# A nanobody against a helix-turn-helix regulator

The target was a helix-turn-helix transcriptional regulator from Amycolatopsis, possibly one domain of the full protein. The binding site lay mainly on a helical surface, bordered by loops and strands. The binder was a 126-residue nanobody, numbered sequentially rather than by an antibody scheme. All complexes were models, and all binding outcomes were predictions drawn from them, not measurements.

Target sequence: MLRYIDEDRTGAARMNDEEARPFRALGDPVRWVVLRHLAAAPGEVGASELADVVTVGQPTLSYHLAVLREAGLIERRKEGRQHFHRIRPEAVAELAEFLEAGLLKGPTVDEQTTA

Starting nanobody: EVQLVESGGGLVQAGDSLRLSCTASGRTLSGLLVAWFRQAPGKEREFVSVIFVDDGVTDYADSVRGRFSISADSAKNTVYLQMNSLKPEDTAVYYCAVVSPYYGLPYSSVGAVLHWGQGTQVTVSS

Modelled complex:
């Protein structure tokens, strides 16, 4: 039951490893460019098109796509040997909500308890 | 930490084939970029090939493209370099390496290497 002794809101909220993973995935310039391209695309995007957008080689791009996929920020669909990717907007929205609740609205204060 | 041990080097004739193995311990190669570099006598280490282990996406130096093939066996925690149509200029110590996915360090640069293997000698006679 006890996960951390700091579950008390003594001025800091804790982030577990699963909650941190998507933020670690965002913290890379290549992954940001990939996400921006996927977010702007009208549909799925193939790996070869993504390779044209980034400045790294295809094996490095594949590494970064795996990081994004394991973090739940993108989906992959396989069609034969071709891989197609799309952003998961709901996952991105969850991160935005996490940041807003944890940082922008501030720590818990007494007035936030349903009273 | 990860330890990389290469094997399979030796003396061969021009035109022969040879397969190198790189077996890792201390850490799985899954999720990593694994490369082969080589160092000919009197020369700097140079990039040969790289693979992202999980999905088998590869790249090669122009000097070996079409002759060498990199592959991985995740169950054995091993990366291979199949070298076909060997030439005397392929004579070198071959190193397995884990390379950084970092944006500012291309995998073809020795600066991108996070961990080196001990190396295995390949000698190709005329």
């Amino acid at each position: 039951m006890l996960r951390y002794i700091d579950e008390d809101r003594t001025g800091a909220a804790r982030m577990n490893d699963e909650e941190a993973r998507p933020f670690r995935a965002l913290g890379d310039p290549v992954r940001w460019v990939v996400l921006r391209h996927l977010a702007a695309a009208p549909g799925e995007v193939g790996a070869s098109e993504l390779a044209d957008v980034v400045t790294v080689g295809q094996p490095t791009l594949s590494y970064h796509l795996a990081v994004l996929r394991e973090a739940g920020l993108i989906e992959r669909r396989k069609e034969g040997r071709q891989h197609f990717h799309r952003i998961r907007p709901e996952a991105v929205a969850e991160l935005a909500e996490f940041l807003e609740a944890g940082l922008l609205k501030g720590p818990t204060v007494d007035e936030q308890t349903t009273a | 930490e990860v330890q990389l041990v290469e094997s399979g080097g030796g003396l061969v004739q021009a035109g022969d084939s040879l397969r190198l193995s790189c077996t890792a311990s201390g850490r799985t190669l899954s999720g990593l970029l694994v490369a082969w570099f080589r160092q000919a006598p009197g020369k700097e280490r140079e990039f040969v090939s790289v693979i992202f282990v999980d999905d088998g996406v590869t790249d090669y130096a122009d000097s070996v493209r079409g002759r060498f093939s990199i592959s991985a066996d995740s169950a054995k925690n091993t990366v291979y370099l199949q070298m076909n149509s060997l030439k005397p200029e392929d004579t070198a110590v071959y190193y397995c390496a884990v390379v950084s996915p970092y944006y500012g360090l291309p995998y073809s640069s020795v600066g991108a290497v996070l961990h080196w293997g001990q190396g295995t000698q390949v000698t190709v006679s005329s």

At the start, the binder's Leu33, Val50, Phe52, Val57 and Asp59 gathered around the target's Pro59, while binder Pro101 lay against target Tyr63. Each candidate was made from the best design so far, called the template, and compared with it. Changes always refer to the binder.

## The CDR3 flank

The first candidate combined T58A in CDR2 with L105T and Y107S in CDR3. Thr58 had grazed the target's Pro59, Leu105 had no steady partner, and Tyr107 had packed on target Gly57 and Pro59. The changes probably left the binder holding the target more tightly, and this candidate became the template. Ala58 still grazed Pro59, while Thr105 and Ser107 made no lasting contact. The tyrosine's packing was apparently dispensable, but the contacts did not explain the gain.

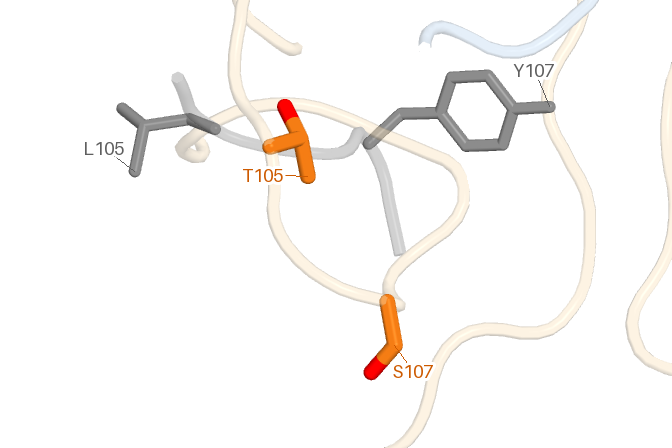
Y107S and L105T with the old binder laid onto the new pose, in the close-up colours of gray for old side chains, orange for new and blue for the target, none of which is near enough to appear here. Only one of the repeated predictions is pictured each time, with dashes for its possible hydrogen bonds; the text goes by what most predictions agree on, which may be fewer bonds.

Next, A58T and S107Y reversed two of those changes, and Y103G was added. Ala58 had brushed target Pro59, Ser107 had been free, and Tyr103 had rested on target Val56. With these introduced, the predicted verdict was essentially no change, so the template stayed. Thr58 brushed Pro59, Tyr107 regained Gly57 and Pro59, and Gly103 had no partner. The binder's Asp55 also lost a hydrogen bond to target Ser62. Either these differences mattered little or they offset one another.

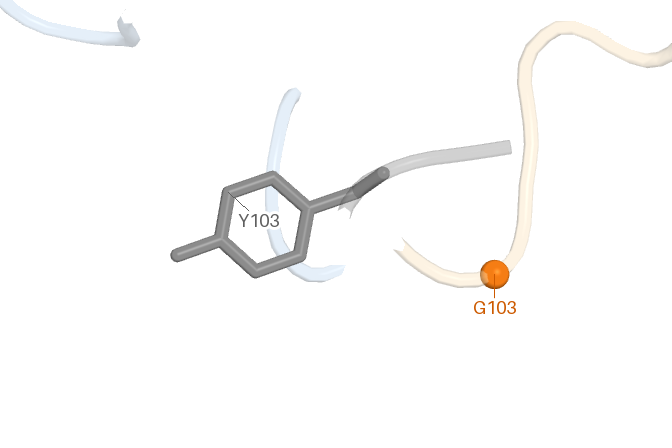
Y103G with the old binder laid onto the new pose, and no target residue close enough to draw.

## The surface around Pro59 and Tyr63

The following candidate carried L33I, D55I and S109K. Leu33 in CDR1 had packed on the target's Pro59, Thr60 and Tyr63, Asp55 in CDR2 had hydrogen-bonded to Ser62, and Ser109 in CDR3 had no regular contact. For this binder, predicted association was strongly disfavored relative to the template. No reliable pose emerged. Isoleucine's branch near the backbone may have spoiled the fit at 33, or losing the aspartate may have been costly, but the effects could not be separated.

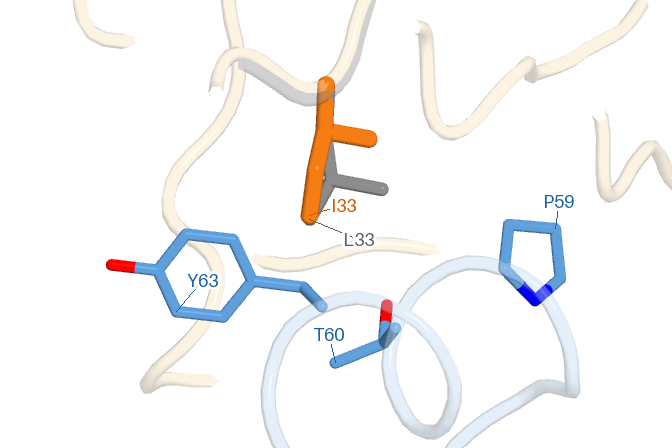
L33I laid onto the earlier pose, with target Pro59, Thr60 and Tyr63.

F52L was tried alone. Phe52, in CDR2, had lain across the target's Pro59, Ser62, Tyr63 and Ala66. The change probably left the binder far less tightly bound. Leu52 reached only Ser62 and Tyr63. In addition, binder Leu33 lost Tyr63, Asp55 lost its bond to Ser62, and Asp54 moved away from the like-charged target Glu70. A broad, flat ring seemed to cover this patch and position its neighbours in a way that leucine could not.

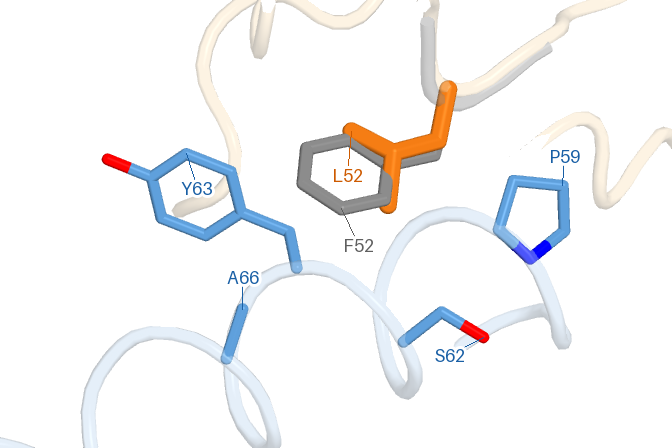
F52L with target Pro59, Ser62, Tyr63 and Ala66.

L33S, I51Q and F52I came together. Leu33 and Phe52 had shared the target's Pro59 and Tyr63, whereas Ile51 in CDR2 had only skimmed Pro59. With the three introduced, the computed verdict was severe impairment. The model could not place the binder with confidence. Shrinking two hydrophobic side chains plausibly removed much of the central packing, though no single change could be blamed.

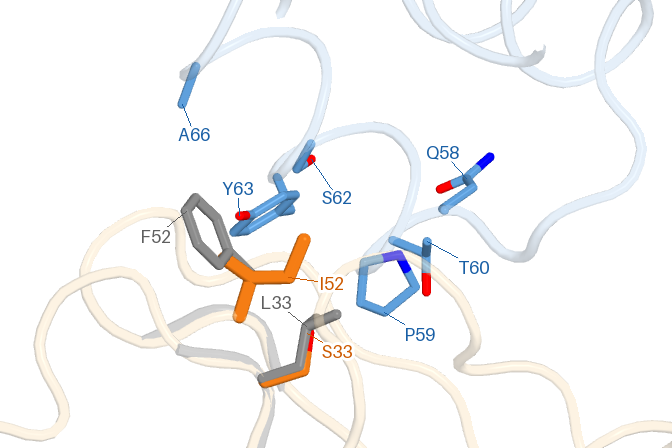
F52I and L33S laid onto the earlier pose, with target Gln58, Pro59, Thr60, Ser62, Tyr63 and Ala66.

P101F altered the CDR3 proline that had packed on target Tyr63 and hydrogen-bonded through its backbone to His64. For the binder carrying it, modelled association was heavily disfavored. There was no dependable pose to inspect. Proline is compact and restricts the backbone, so a large aromatic residue may have crowded the helix or loosened the loop that presented that bond.

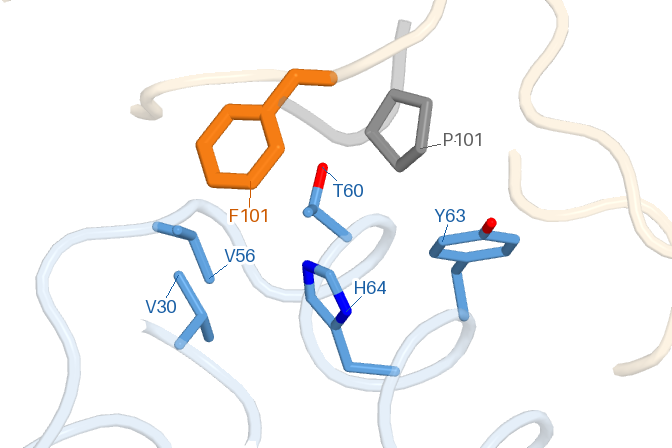
P101F with target Val30, Val56, Thr60, Tyr63 and His64.

Another candidate joined I51Y, F52A and D55T. Ile51 had skimmed the target's Pro59, Phe52 had covered the patch from Pro59 to Ala66, and Asp55 had bonded to Ser62. These changes probably weakened binding greatly. The binder's placement became uncertain. Alanine offers much less surface than even leucine, which made position 52 a suspect, although the other changes could have contributed.

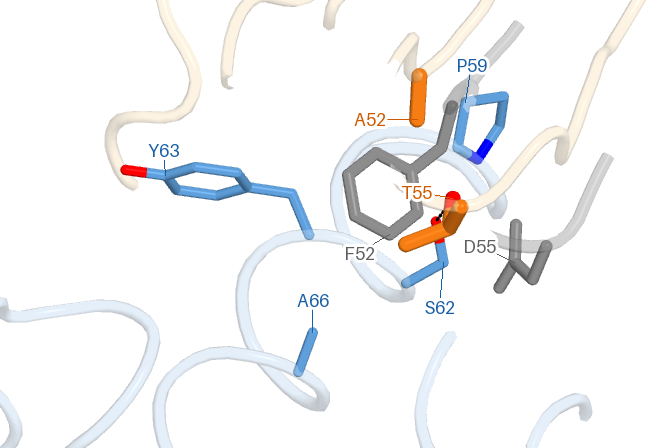
F52A and D55T with target Pro59, Ser62, Tyr63 and Ala66.

I51M, F52Y and A58V followed. Ile51 and Ala58 had lightly touched target Pro59, and Phe52 had packed on it along with Ser62, Tyr63 and Ala66. With these in place, the predicted verdict was a large impairment. Yet Tyr52 kept the same partners, Met51 and Val58 still touched Pro59 lightly, and binder Asp54 no longer sat near Glu70. The contacts did not explain the loss. The added hydroxyl may have been poorly accommodated, or the other changes may have distorted CDR2.

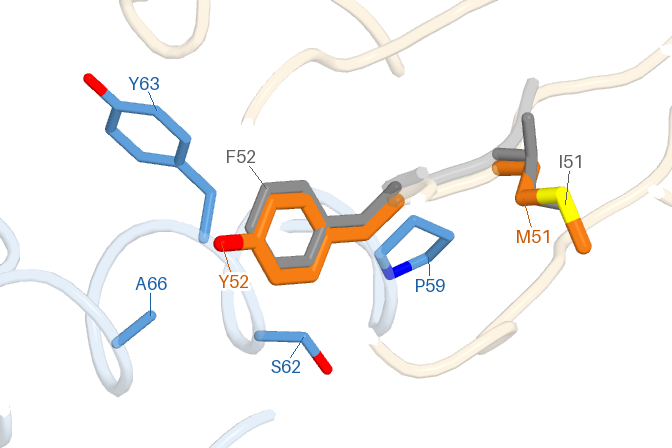
F52Y and I51M with target Pro59, Ser62, Tyr63 and Ala66.

The next candidate held D55M, Y103I and S109R. Asp55 had bonded to the target's Ser62, Tyr103 had packed on Val56, and Ser109 had been unengaged. Its computed association fell far below the template's. Met55 packed on target Arg76 in place of the hydrogen bond, Ile103 hardly reached Val56, and Arg109 found no partner. Removing a negative charge near an arginine was one possible cause among the three changes.

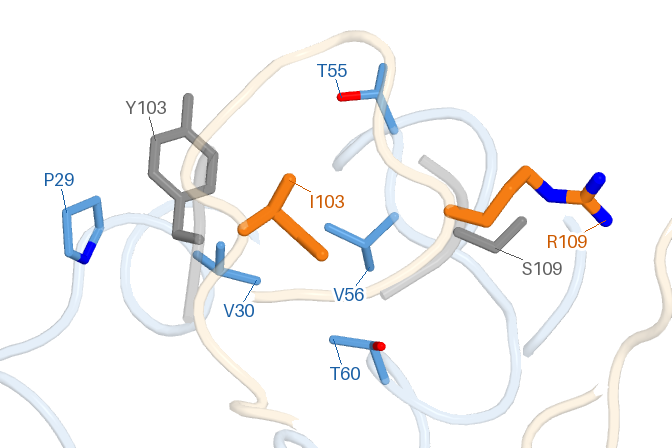
Y103I and S109R with target Pro29, Val30, Thr55, Val56 and Thr60.

F52Q, D59Y and P101Y were then combined. Phe52 and the binder's Asp59, both in CDR2, had packed on target Pro59, while Pro101 had met Tyr63 and His64. The binder probably held the target much less tightly as a result. No convincing complex formed in the model. A polar side chain at 52 and a bulky one at 101 fitted the earlier losses, leaving the effect of D59Y unknown.

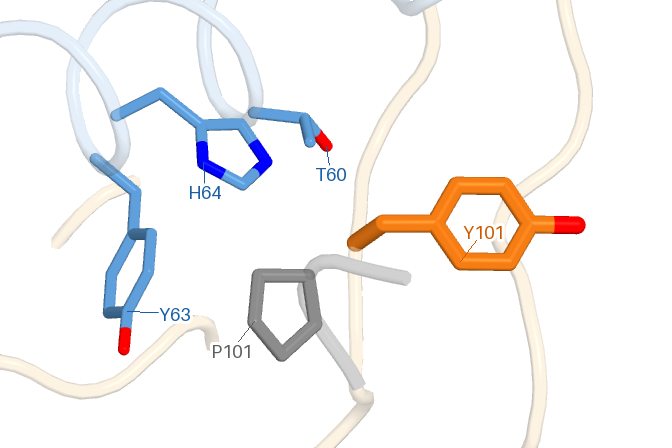
P101Y laid onto the earlier pose, with target Thr60, Tyr63 and His64.

F52I was now tested by itself, replacing the ring that spanned target Pro59, Ser62, Tyr63 and Ala66. With it introduced, the predicted verdict was severe impairment. Again the pose was unresolved. Together with F52L, this suggested that hydrophobicity alone was insufficient and that the patch suited phenylalanine's shape.

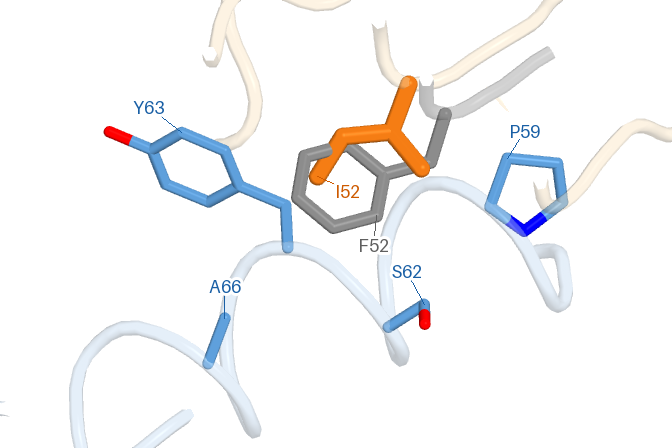
F52I with target Pro59, Ser62, Tyr63 and Ala66.

## The edges of the site

G31Y, D54E and Y103S made up the next candidate. Gly31 in CDR1 had scarcely touched the target's Tyr63, Asp54 in CDR2 had sat near the like-charged Glu70, and Tyr103 had packed on Val56. For this binder, predicted association was favored over the template, which it replaced. Tyr31 packed on Ala66 and Glu70 and hydrogen-bonded to Glu70. Glu54 formed salt bridges with target Arg69 and Arg76, while Ser103 had no steady contact. Glutamate's extra methylene apparently carried the charge to complementary partners, and the tyrosine covered more of the helix, though their shares of the gain were not separated here.

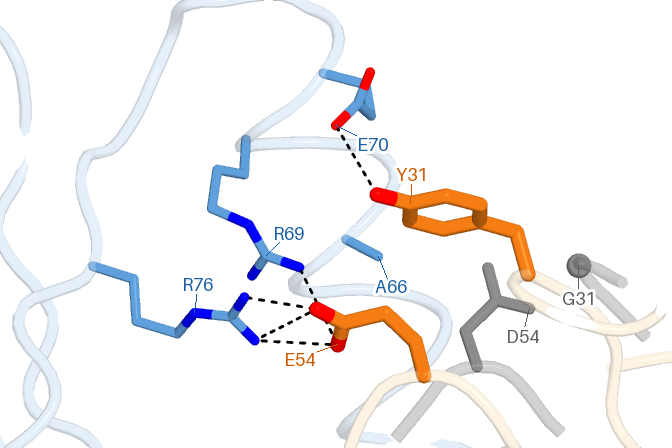
G31Y and D54E with target Ala66, Arg69, Glu70 and Arg76.

D55G removed the side chain that had hydrogen-bonded to target Ser62. It probably left the binder far more weakly attached. Gly55 only grazed Ser62, and binder Val57 packed on that serine instead. The lost bond, the lost charge or glycine's flexibility could each have contributed.

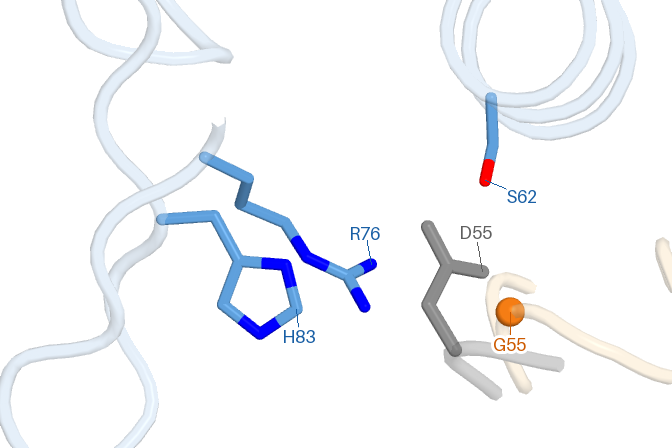
D55G with target Ser62, Arg76 and His83.

S100D changed a CDR3 residue with no steady hold on the target. With it introduced, the computed verdict was improvement, and this became the template. Asp100 had no steady contact either, but the binder's Tyr102 gained packing on target Tyr63. The effect therefore seemed indirect, perhaps through the conformation of the loop.

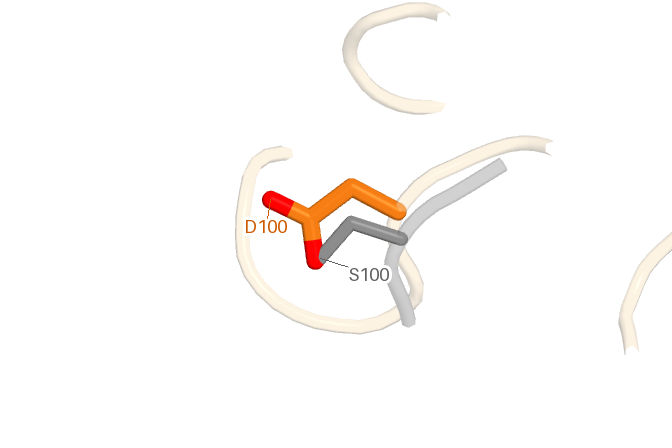
S100D, with no target residue close enough to draw.

Y31G took away the tyrosine that had packed on target Ala66 and Glu70 and bonded to the latter. For this binder, modelled association was disfavored relative to the template. Gly31 merely brushed Tyr63, and binder Val57 picked up Ser62. Glu54 lost its bridge to Arg76 and came close to Glu70. This isolated reversal suggested that Tyr31 both supplied contacts and helped keep Glu54 well placed.

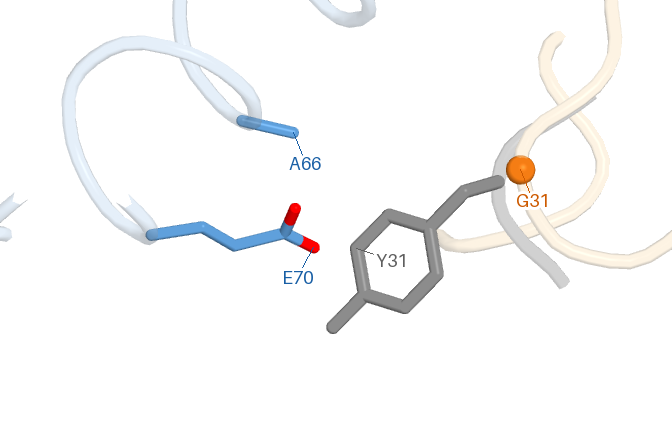
Y31G with target Ala66 and Glu70.

Y31G was then combined with E54D and Y102S. Tyr31 had engaged the target's Ala66 and Glu70, and Glu54 had paired with Arg69 and Arg76. Tyr102 in CDR3 had packed on Asp28, Tyr63 and His64 and hydrogen-bonded to Arg31. These changes probably left binding much weaker. Gly31 brushed Tyr63, Asp54 had no lasting partner, and Ser102 bonded to Asp28 and Arg31 without the ring's packing. Binder Pro101 gained packing on target Thr60, and Ser109 a backbone hydrogen bond to it. The drop exceeded that of Y31G alone, implying that Glu54, Tyr102 or both mattered.

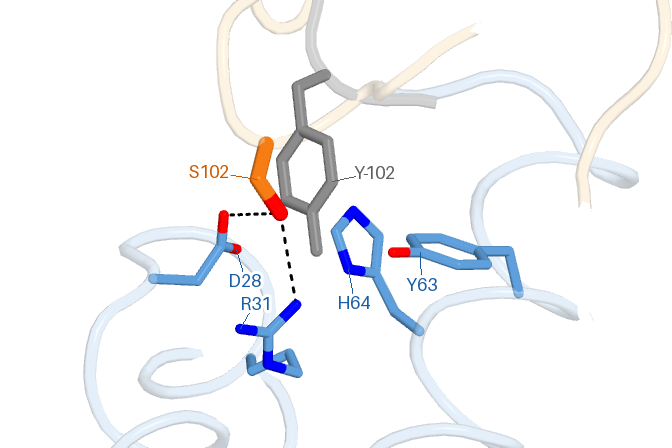
Y102S with target Asp28, Arg31, Tyr63 and His64.

D55T was tested alone, replacing the aspartate bonded to target Ser62. With it introduced, the predicted verdict was a large impairment. Thr55 kept the hydrogen bond and binder Val57 gained Ser62, but Glu54 lost its bridge to Arg76. The Ser62 bond was thus apparently not enough. Every replacement tried at 55 had been uncharged, so aspartate's charge near the arginines, or its shaping of CDR2, may have been what counted.

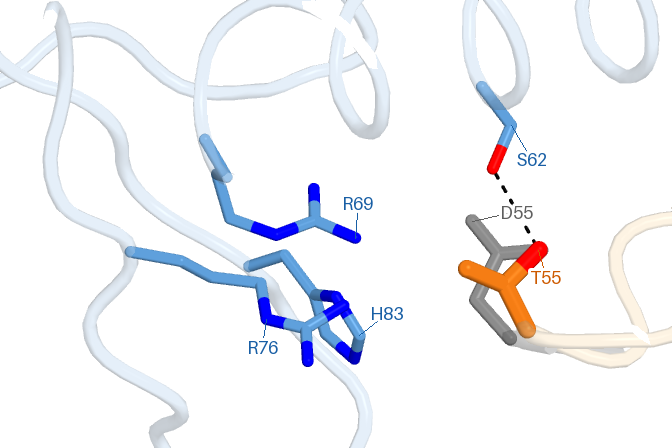
D55T with target Ser62, Arg69, Arg76 and His83.

## The whole interface

The best design was the template established by S100D, carrying G31Y, D54E, T58A, S100D, Y103S, L105T and Y107S. It was predicted to bind far better than the starting nanobody, with a confidently modelled interface.

Final nanobody: EVQLVESGGGLVQAGDSLRLSCTASGRTLSYLLVAWFRQAPGKEREFVSVIFVEDGVADYADSVRGRFSISADSAKNTVYLQMNSLKPEDTAVYYCAVVDPYSGTPSSSVGAVLHWGQGTQVTVSS

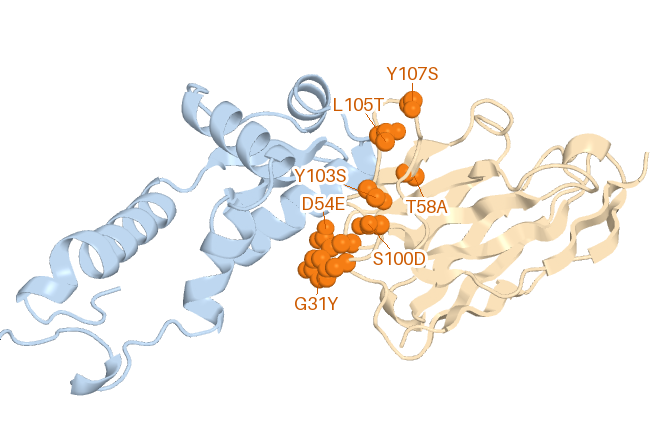
The final complex, with the target pale blue, the binder pale orange and side chains that differ from the start as orange spheres.

The predictions favored a closely fitted centre on the target's Pro59 and Tyr63, with phenylalanine at binder position 52 and proline at 101. Leu33, Val50, Val57 and Asp59 completed that packing, although none was tested alone. At the edges, they favored tyrosine at 31 against target Ala66 and Glu70, and aspartate at 55 beside Ser62. With less direct evidence, they supported glutamate at 54 to reach Arg69 and Arg76, and an aromatic ring at 102 against Tyr63 and His64. Aspartate at 100 seemed to help indirectly, and small polar residues were acceptable at 103, 105 and 107. The changes they warned against were aliphatic replacements for Phe52, bulky rings at 101, glycine at 31 and uncharged residues at 55.